The target is acylphosphatase from Leuconostoc.

Target sequence: MKAIEVDVFGLVQGVGFRWFAQRTAQQHNIVGWVSNQTDGSVKIHAQGSQSDLIDFLSVLEKGPGFYSRVDKVITTNIPLFETNDFAIRG

Starting minibinder sequence: SKLKELIELIRELLKAIREGRSKKEKKKIARKMRKVAEALKDKKLIKWIYDVVKDLDKDNLDTAEDIAGATKSRVMGKEKELEELENQ

In silico complex, binder last:
């Protein structure tokens, strides 16, 4: 099990990116949350196996394809956390 | 056009969410969106708008907002595709 903080930059707010992230997380057994940030970025906390996290990030980088564009993704290791779902927080 | 009508209804819903308008008012807008989507016969739009209504009912406003945003993006994409075909 590994946990990461992901910061996603681009045309990623108002395009269903958080909902896309939630569906993708459910498909890859990822727990955590996703939130819009005031600077226009999207922040994610994601926890799962290393292989599931790699797959999750790969899908996110493609974006939902509805006038979205992922320009940059920054990943930072964080401590493991306790949750059983993947929530849209804001 | 029906696509443009749907885009404007989605914008109205997003504004209603931001302004904290009542659940009844937000659902009324979403029902209008569904009627337009039904007239367009787009199964995916109909499903997504149904999900928006479900999340509005639960006061799950962040999820409803994001699904509405996804719906707007899809409709805008379809409008652009139609415009490109008409210019060929």
């Amino acid at each position: 099990m590994k946990a990461i903080e992901v910061d996603v930059f681009g045309l990623v707010q108002g395009v269903g990116f958080r909902w896309f992230a939630q569906r993708t997380a459910q498909q890859h057994n990822i727990v955590g949350w996703v939130s819009n940030q005031t600077d226009g970025s999207v922040k994610i906390h994601a926890q799962g196996s290393q292989s599931d996290l790699i797959d999750f990030l790969s899908v996110l980088e493609k974006g939902p394809g509805f006038y979205s564009r992922v320009d940059k993704v920054i990943t930072t290791n964080i401590p493991l956390f306790e949750t059983n779902d993947f929530a849209i927080r804001g | 056009s029906k696509l443009k009508e749907l885009i404007e209804l989605i914008r109205e819903l997003l504004k209603a969410i931001r302004e904290g308008r009542s659940k009844k008012e937000k659902k009324k807008i979403a029902r209008k969106m569904r009627k337009v989507a039904e007239a367009l016969k787009d199964k995916k739009l109909i499903k997504w708008i149904y999900d928006v209504v479900k999340d509005l009912d639960k006061d799950n406003l962040d999820t409803a907002e994001d699904i509405a945003g996804a719906t707007k993006s899809r409709v805008m994409g379809k409008e652009k595709e139609l415009e490109e075909l008409e210019n060929q």

Every structure and outcome below is a computed prediction, and none comes from a laboratory measurement.

## Variant 1: I67→G

For the I67→G variant, binding to the target is predicted to be far worse. In the starting design, I67 on binder helix 4 packs against target W19. Glycine removes that hydrophobic side chain and tends to destabilize helices, and either effect could explain why the binder can no longer be placed reliably. The starting design remains the parent sequence.

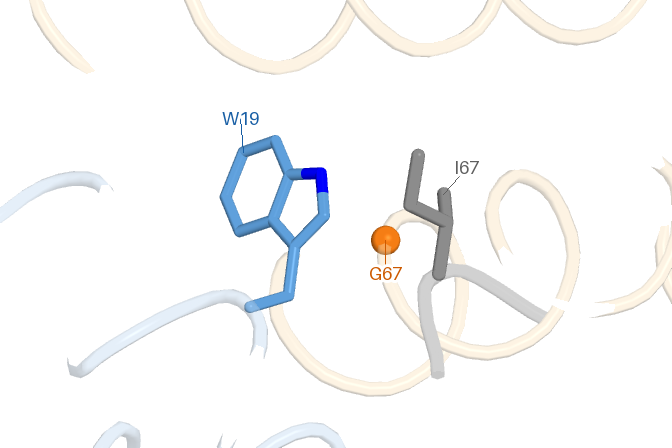
Binder substitution I67→G beside target W19, with the old side chain in gray, the new residue in orange and the target in blue. Each close-up shows one of several predicted models, with close polar atoms joined by dashes; only those that persist from model to model count as bonds in the text.

## Variant 2: D66→Q and K80→V

Assessed against the target, this variant is expected to bind much less strongly than the parent sequence. Binder D66 lies against target G16, R18 and W19, hydrogen-bonds to the backbone of F17, R18 and W19, and forms a salt bridge with R18. Binder K80, also on helix 4, only grazes target Y67. No dependable complex emerges, and losing the aspartate is the likelier cause, although the two substitutions are not separated.

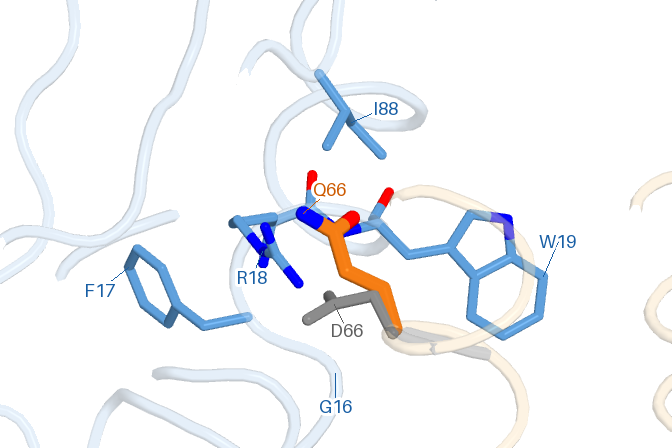
D66→Q laid onto the parent's pose, with target G16, F17, R18, W19 and I88.

## Variant 3: D66→E and G69→Q

By the model's reckoning, this variant is a far weaker binder than the parent sequence. Glutamate keeps the charge of binder D66 but adds a methylene group, which may push the carboxylate out of register with the target backbone. Binder G69 only brushes target G14, V15 and G16. With the binding mode now uncertain, the effect of glutamine there is unknown.

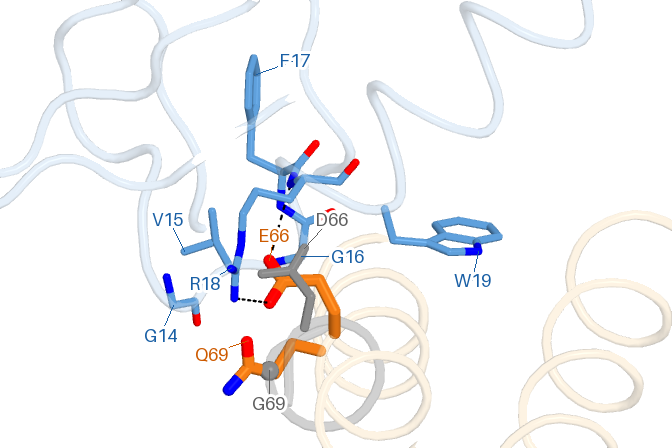
D66→E and G69→Q beside target residues G14 through W19.

## Variant 4: I67→L and G77→L

With I67→L and G77→L, the predicted interface is far worse. Leucine is as hydrophobic as isoleucine but branches differently, so it may fit target W19 less well. The other leucine replaces a helix 4 glycine that scarcely reaches target Y67. The model finds no convincing placement, and either substitution could be responsible.

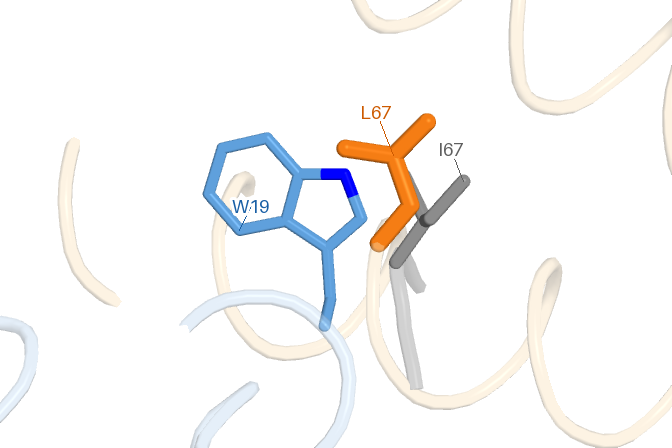
I67→L beside target W19.

## Variant 5: I67→V and K80→Q

This variant is computed to bind the target much less strongly than the parent sequence. Valine keeps the branching of binder I67 but offers target W19 one carbon fewer, while K80→Q removes a charge near target Y67. Reduced packing on the tryptophan is a plausible cause, though there is no reliable complex in which to check it.

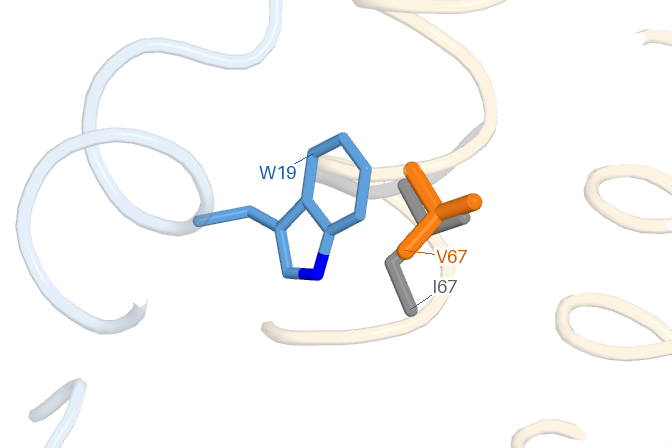
I67→V beside target W19.

## Variant 6: E65→F and A70→D

The model judges this variant a far weaker binder than the parent sequence. On helix 4, binder E65 forms a salt bridge with target R18, and A70 rests against target W19. Phenylalanine cannot keep the ion pair, and aspartate puts a charge where a methyl group meets the tryptophan. Both may contribute to the loss of a well-defined binding mode.

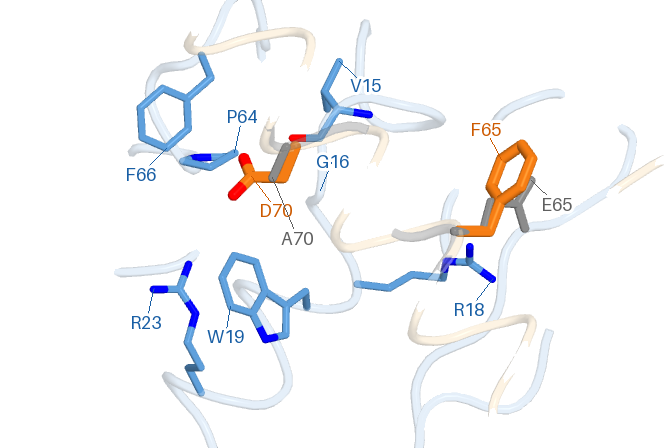
E65→F and A70→D laid onto the parent's pose, with target residues including R18 and W19.

## Variant 7: D62→W and D66→T

For the D62→W and D66→T variant, modelled binding is far worse. Binder D62, on helix 4, sits against target G90, where tryptophan would need much more room. Threonine at binder position 66 lacks the carboxylate that engages target R18 and the adjoining backbone. The complex becomes uncertain, perhaps because two acidic groups disappear together.

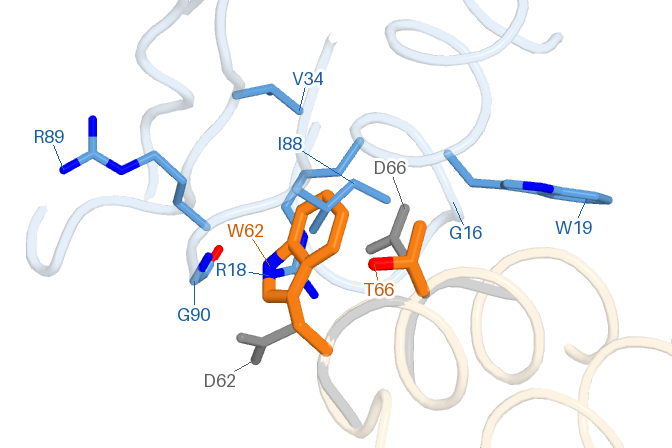
D62→W and D66→T laid onto the parent's pose, with target residues including R18, W19 and G90.

## Variant 8: G69→M and M76→Q

This variant is expected to hold the target much less strongly than the parent sequence. Binder M76, on helix 4, packs against target Y67, and polar glutamine is probably a poorer partner for that aromatic residue. G69→M adds a side chain near the target's G14–G16 loop, but without a trustworthy placement its effect cannot be read. The parent sequence is still the starting design.

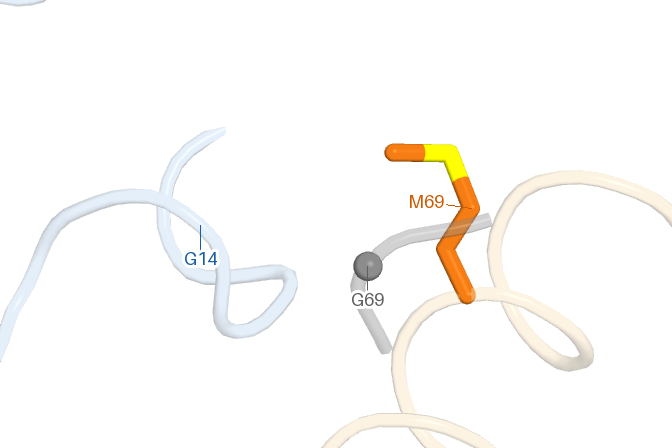
G69→M beside target G14.

## Variant 9: K2→L and G77→Q

By the model's reckoning, this variant is a far stronger binder than the parent sequence. Where binder G77 hardly meets target Y67, Q77 packs against target F66. Helix 3 also gains contacts, with binder D51 against target W19 and R23, and binder V52 against W19. Position 2, on binder helix 1, makes no consistent target contact before or after. The contacts therefore point to the glutamine's added reach, though a contribution from leucine cannot be excluded. Both substitutions enter the parent sequence.

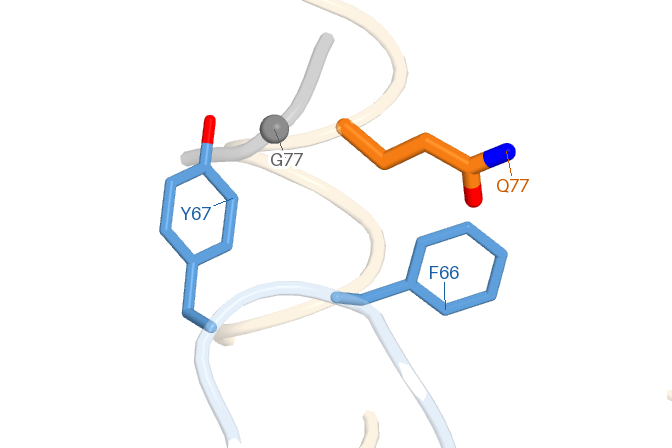
G77→Q beside target F66 and Y67.

## Variant 10: D55→W and S73→Y

With D55→W and S73→Y, the predicted interface is far worse than that of the new parent sequence. Binder D55, on helix 3, touches and hydrogen-bonds to target W19. Binder S73, on helix 4, touches target F66 and hydrogen-bonds to its backbone. Large, rigid rings may be hard to accommodate at one or both sites, and the model settles on no clear arrangement.

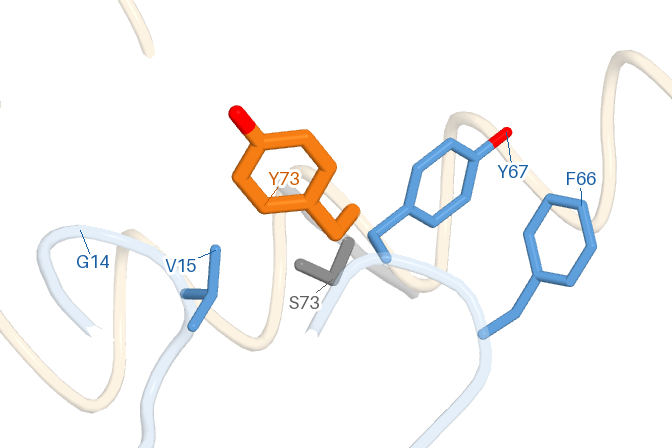
S73→Y beside target G14, V15, F66 and Y67.

## Variant 11: D62→E and E65→R

Assessed against the target, this variant is predicted to bind much less strongly than the parent sequence. In the parent, binder D62 hydrogen-bonds to the backbone of target G90, a geometry that the longer glutamate may disturb. E65→R reverses the charge facing target R18. Repulsion there is a reasonable, though untested, explanation for the poorly defined complex.

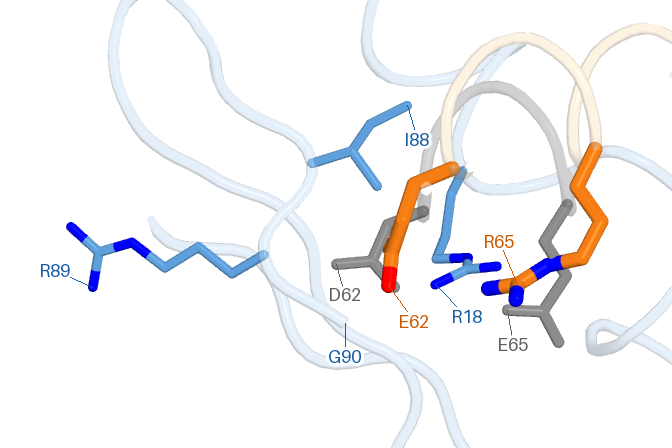
D62→E and E65→R beside target R18, I88, R89 and G90.

## Variant 12: D62→Y

The model rates the D62→Y variant a far weaker binder than the parent sequence. This substitution alone is enough to leave the binder without a reliable placement. Tyrosine probably cannot reproduce the aspartate's hydrogen bond to the backbone of target G90, although added bulk and lost charge cannot be told apart.

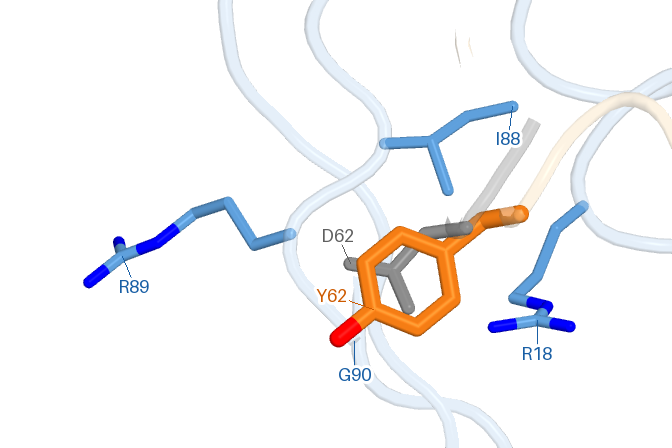
D62→Y beside target R18, I88, R89 and G90.

## Variant 13: D51→E and D66→G

For the D51→E and D66→G variant, computed binding is far worse. D51→E lengthens a side chain that lies against target W19 and R23. D66→G removes the side chain that grips the target's F17–W19 backbone and pairs with R18. No credible complex results, as in the other variants that replace binder D66, which makes that loss the main suspect.

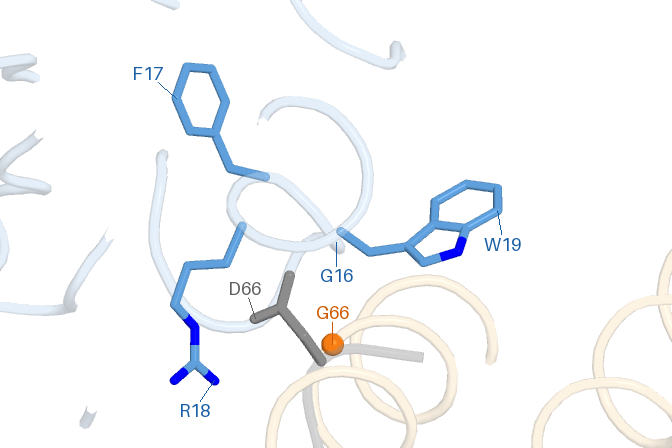
D66→G beside target G16, F17, R18 and W19.

## Variant 14: W48→F and I67→V

This variant is expected to bind much less strongly than the parent sequence. Binder W48, on helix 3, and I67, on helix 4, both press against target W19. The replacements remain hydrophobic but are smaller, so the uncertain docking may reflect a looser pocket around the tryptophan. Since I67→V also appears in variant 5, the result says little about W48→F itself.

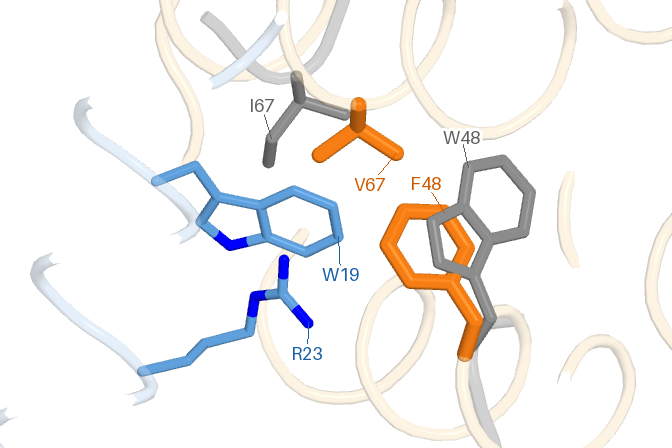
W48→F and I67→V laid onto the parent's pose, with target W19 and R23.

## Variant 15: S73→M

By the model's reckoning, the S73→M variant is a stronger binder than the parent sequence. Methionine gives up the serine's hydrogen bond to the backbone of target F66, but still packs against F66 and also reaches target V15 and Y67. Broader hydrophobic contact appears to outweigh the lost bond. A flexible chain may also fit where the tyrosine of variant 10 does not, although that variant carries a second substitution. M73 joins the parent sequence.

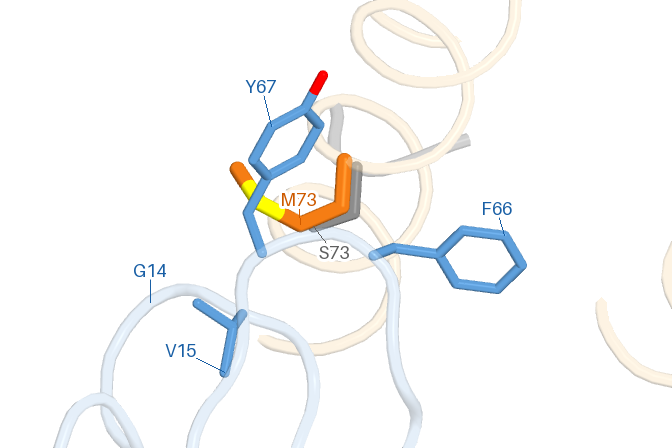
S73→M beside target G14, V15, F66 and Y67.

## Variant 16: I67→Q

For the I67→Q variant, the predicted interface is far worse. A polar amide replaces the hydrocarbon that meets target W19, and the binder loses its defined position. Together with I67→G, this single substitution suggests that the site needs nonpolar packing.

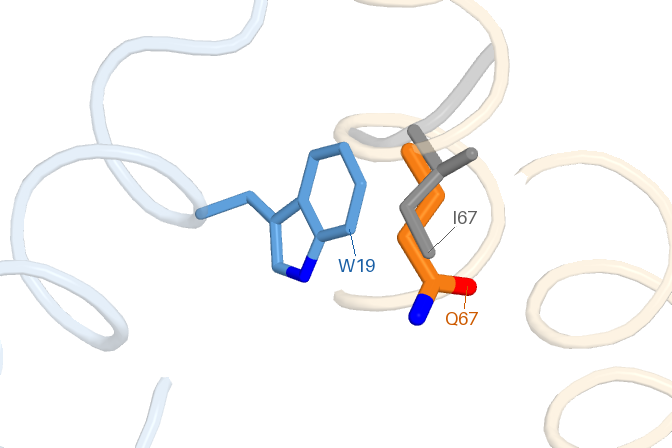
I67→Q beside target W19.

## Variant 17: D55→E and G69→Y

This variant is predicted to bind the target more strongly than the parent sequence. Binder Y69 packs against target G14 and V15, which glycine only skims, and binder D62 gains packing against target G90. Helix 3 gives up contacts: E55 does not keep the aspartate's hold on target W19, and binder D51 loses its packing on target W19 and R23 and its salt bridge with R23. The tyrosine's coverage of the loop plausibly outweighs these losses, though neither substitution is tested alone. Both are kept.

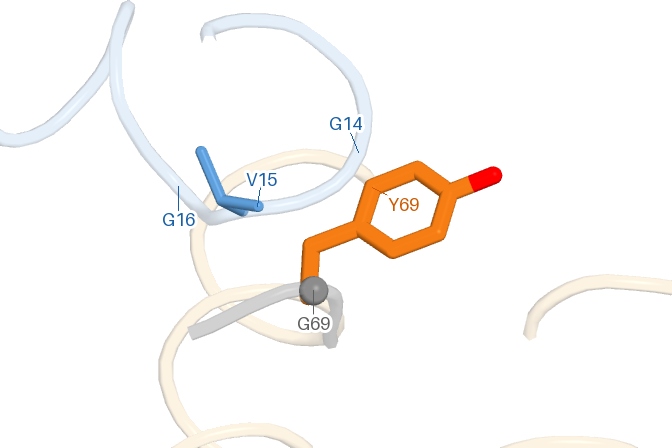
G69→Y beside target G14, V15 and G16.

## What the predictions favor

The best design carries K2→L, D55→E, G69→Y, S73→M and G77→Q, and is predicted to bind far better than the starting design, with a confidently modelled interface.

Final sequence: SLLKELIELIRELLKAIREGRSKKEKKKIARKMRKVAEALKDKKLIKWIYDVVKELDKDNLDTAEDIAYATKMRVMQKEKELEELENQ

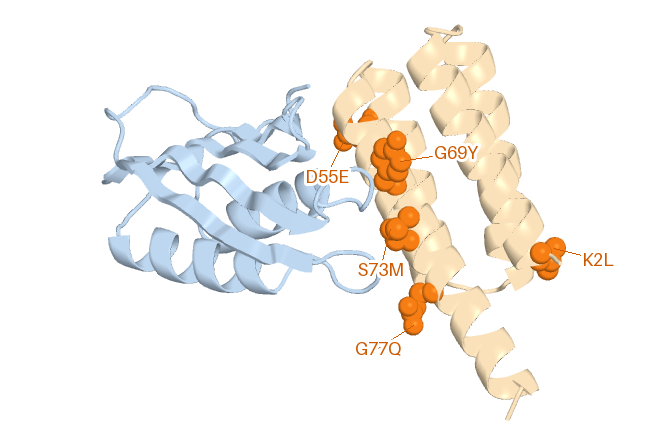
The whole final complex, with the target in pale blue, the binder in pale orange and the side chains that differ from the start as orange spheres.

The predictions favor an interface carried mainly by binder helix 4, beginning with an acidic cluster. D66 engages the target's F17–W19 backbone and joins E65 in pairing with target R18, while D62 hydrogen-bonds to target G90 and neighboring T63 rests on target I88. Around target W19, they favor the nonpolar binder residues W48, I67 and A70.

Farther along the helix, the favored side chains are long enough to reach the target's loops: tyrosine at 69 against G14 and V15, methionine at 73 against V15 and Y67, and glutamine at 77 against F66. Of these, only the methionine's benefit is shown in isolation. Binder M76 and K80 complete the patch, against target Y67 and F66 respectively.

The predictions argue against glycine or glutamine at binder position 67 and tyrosine at 62. On the less direct evidence of paired substitutions, they also discourage replacing binder D66 or E65, placing a charge at 70, or exchanging I67 even for leucine or valine. The favored course is to preserve the acidic cluster and the pocket for target W19 while extending packing over the neighboring loops.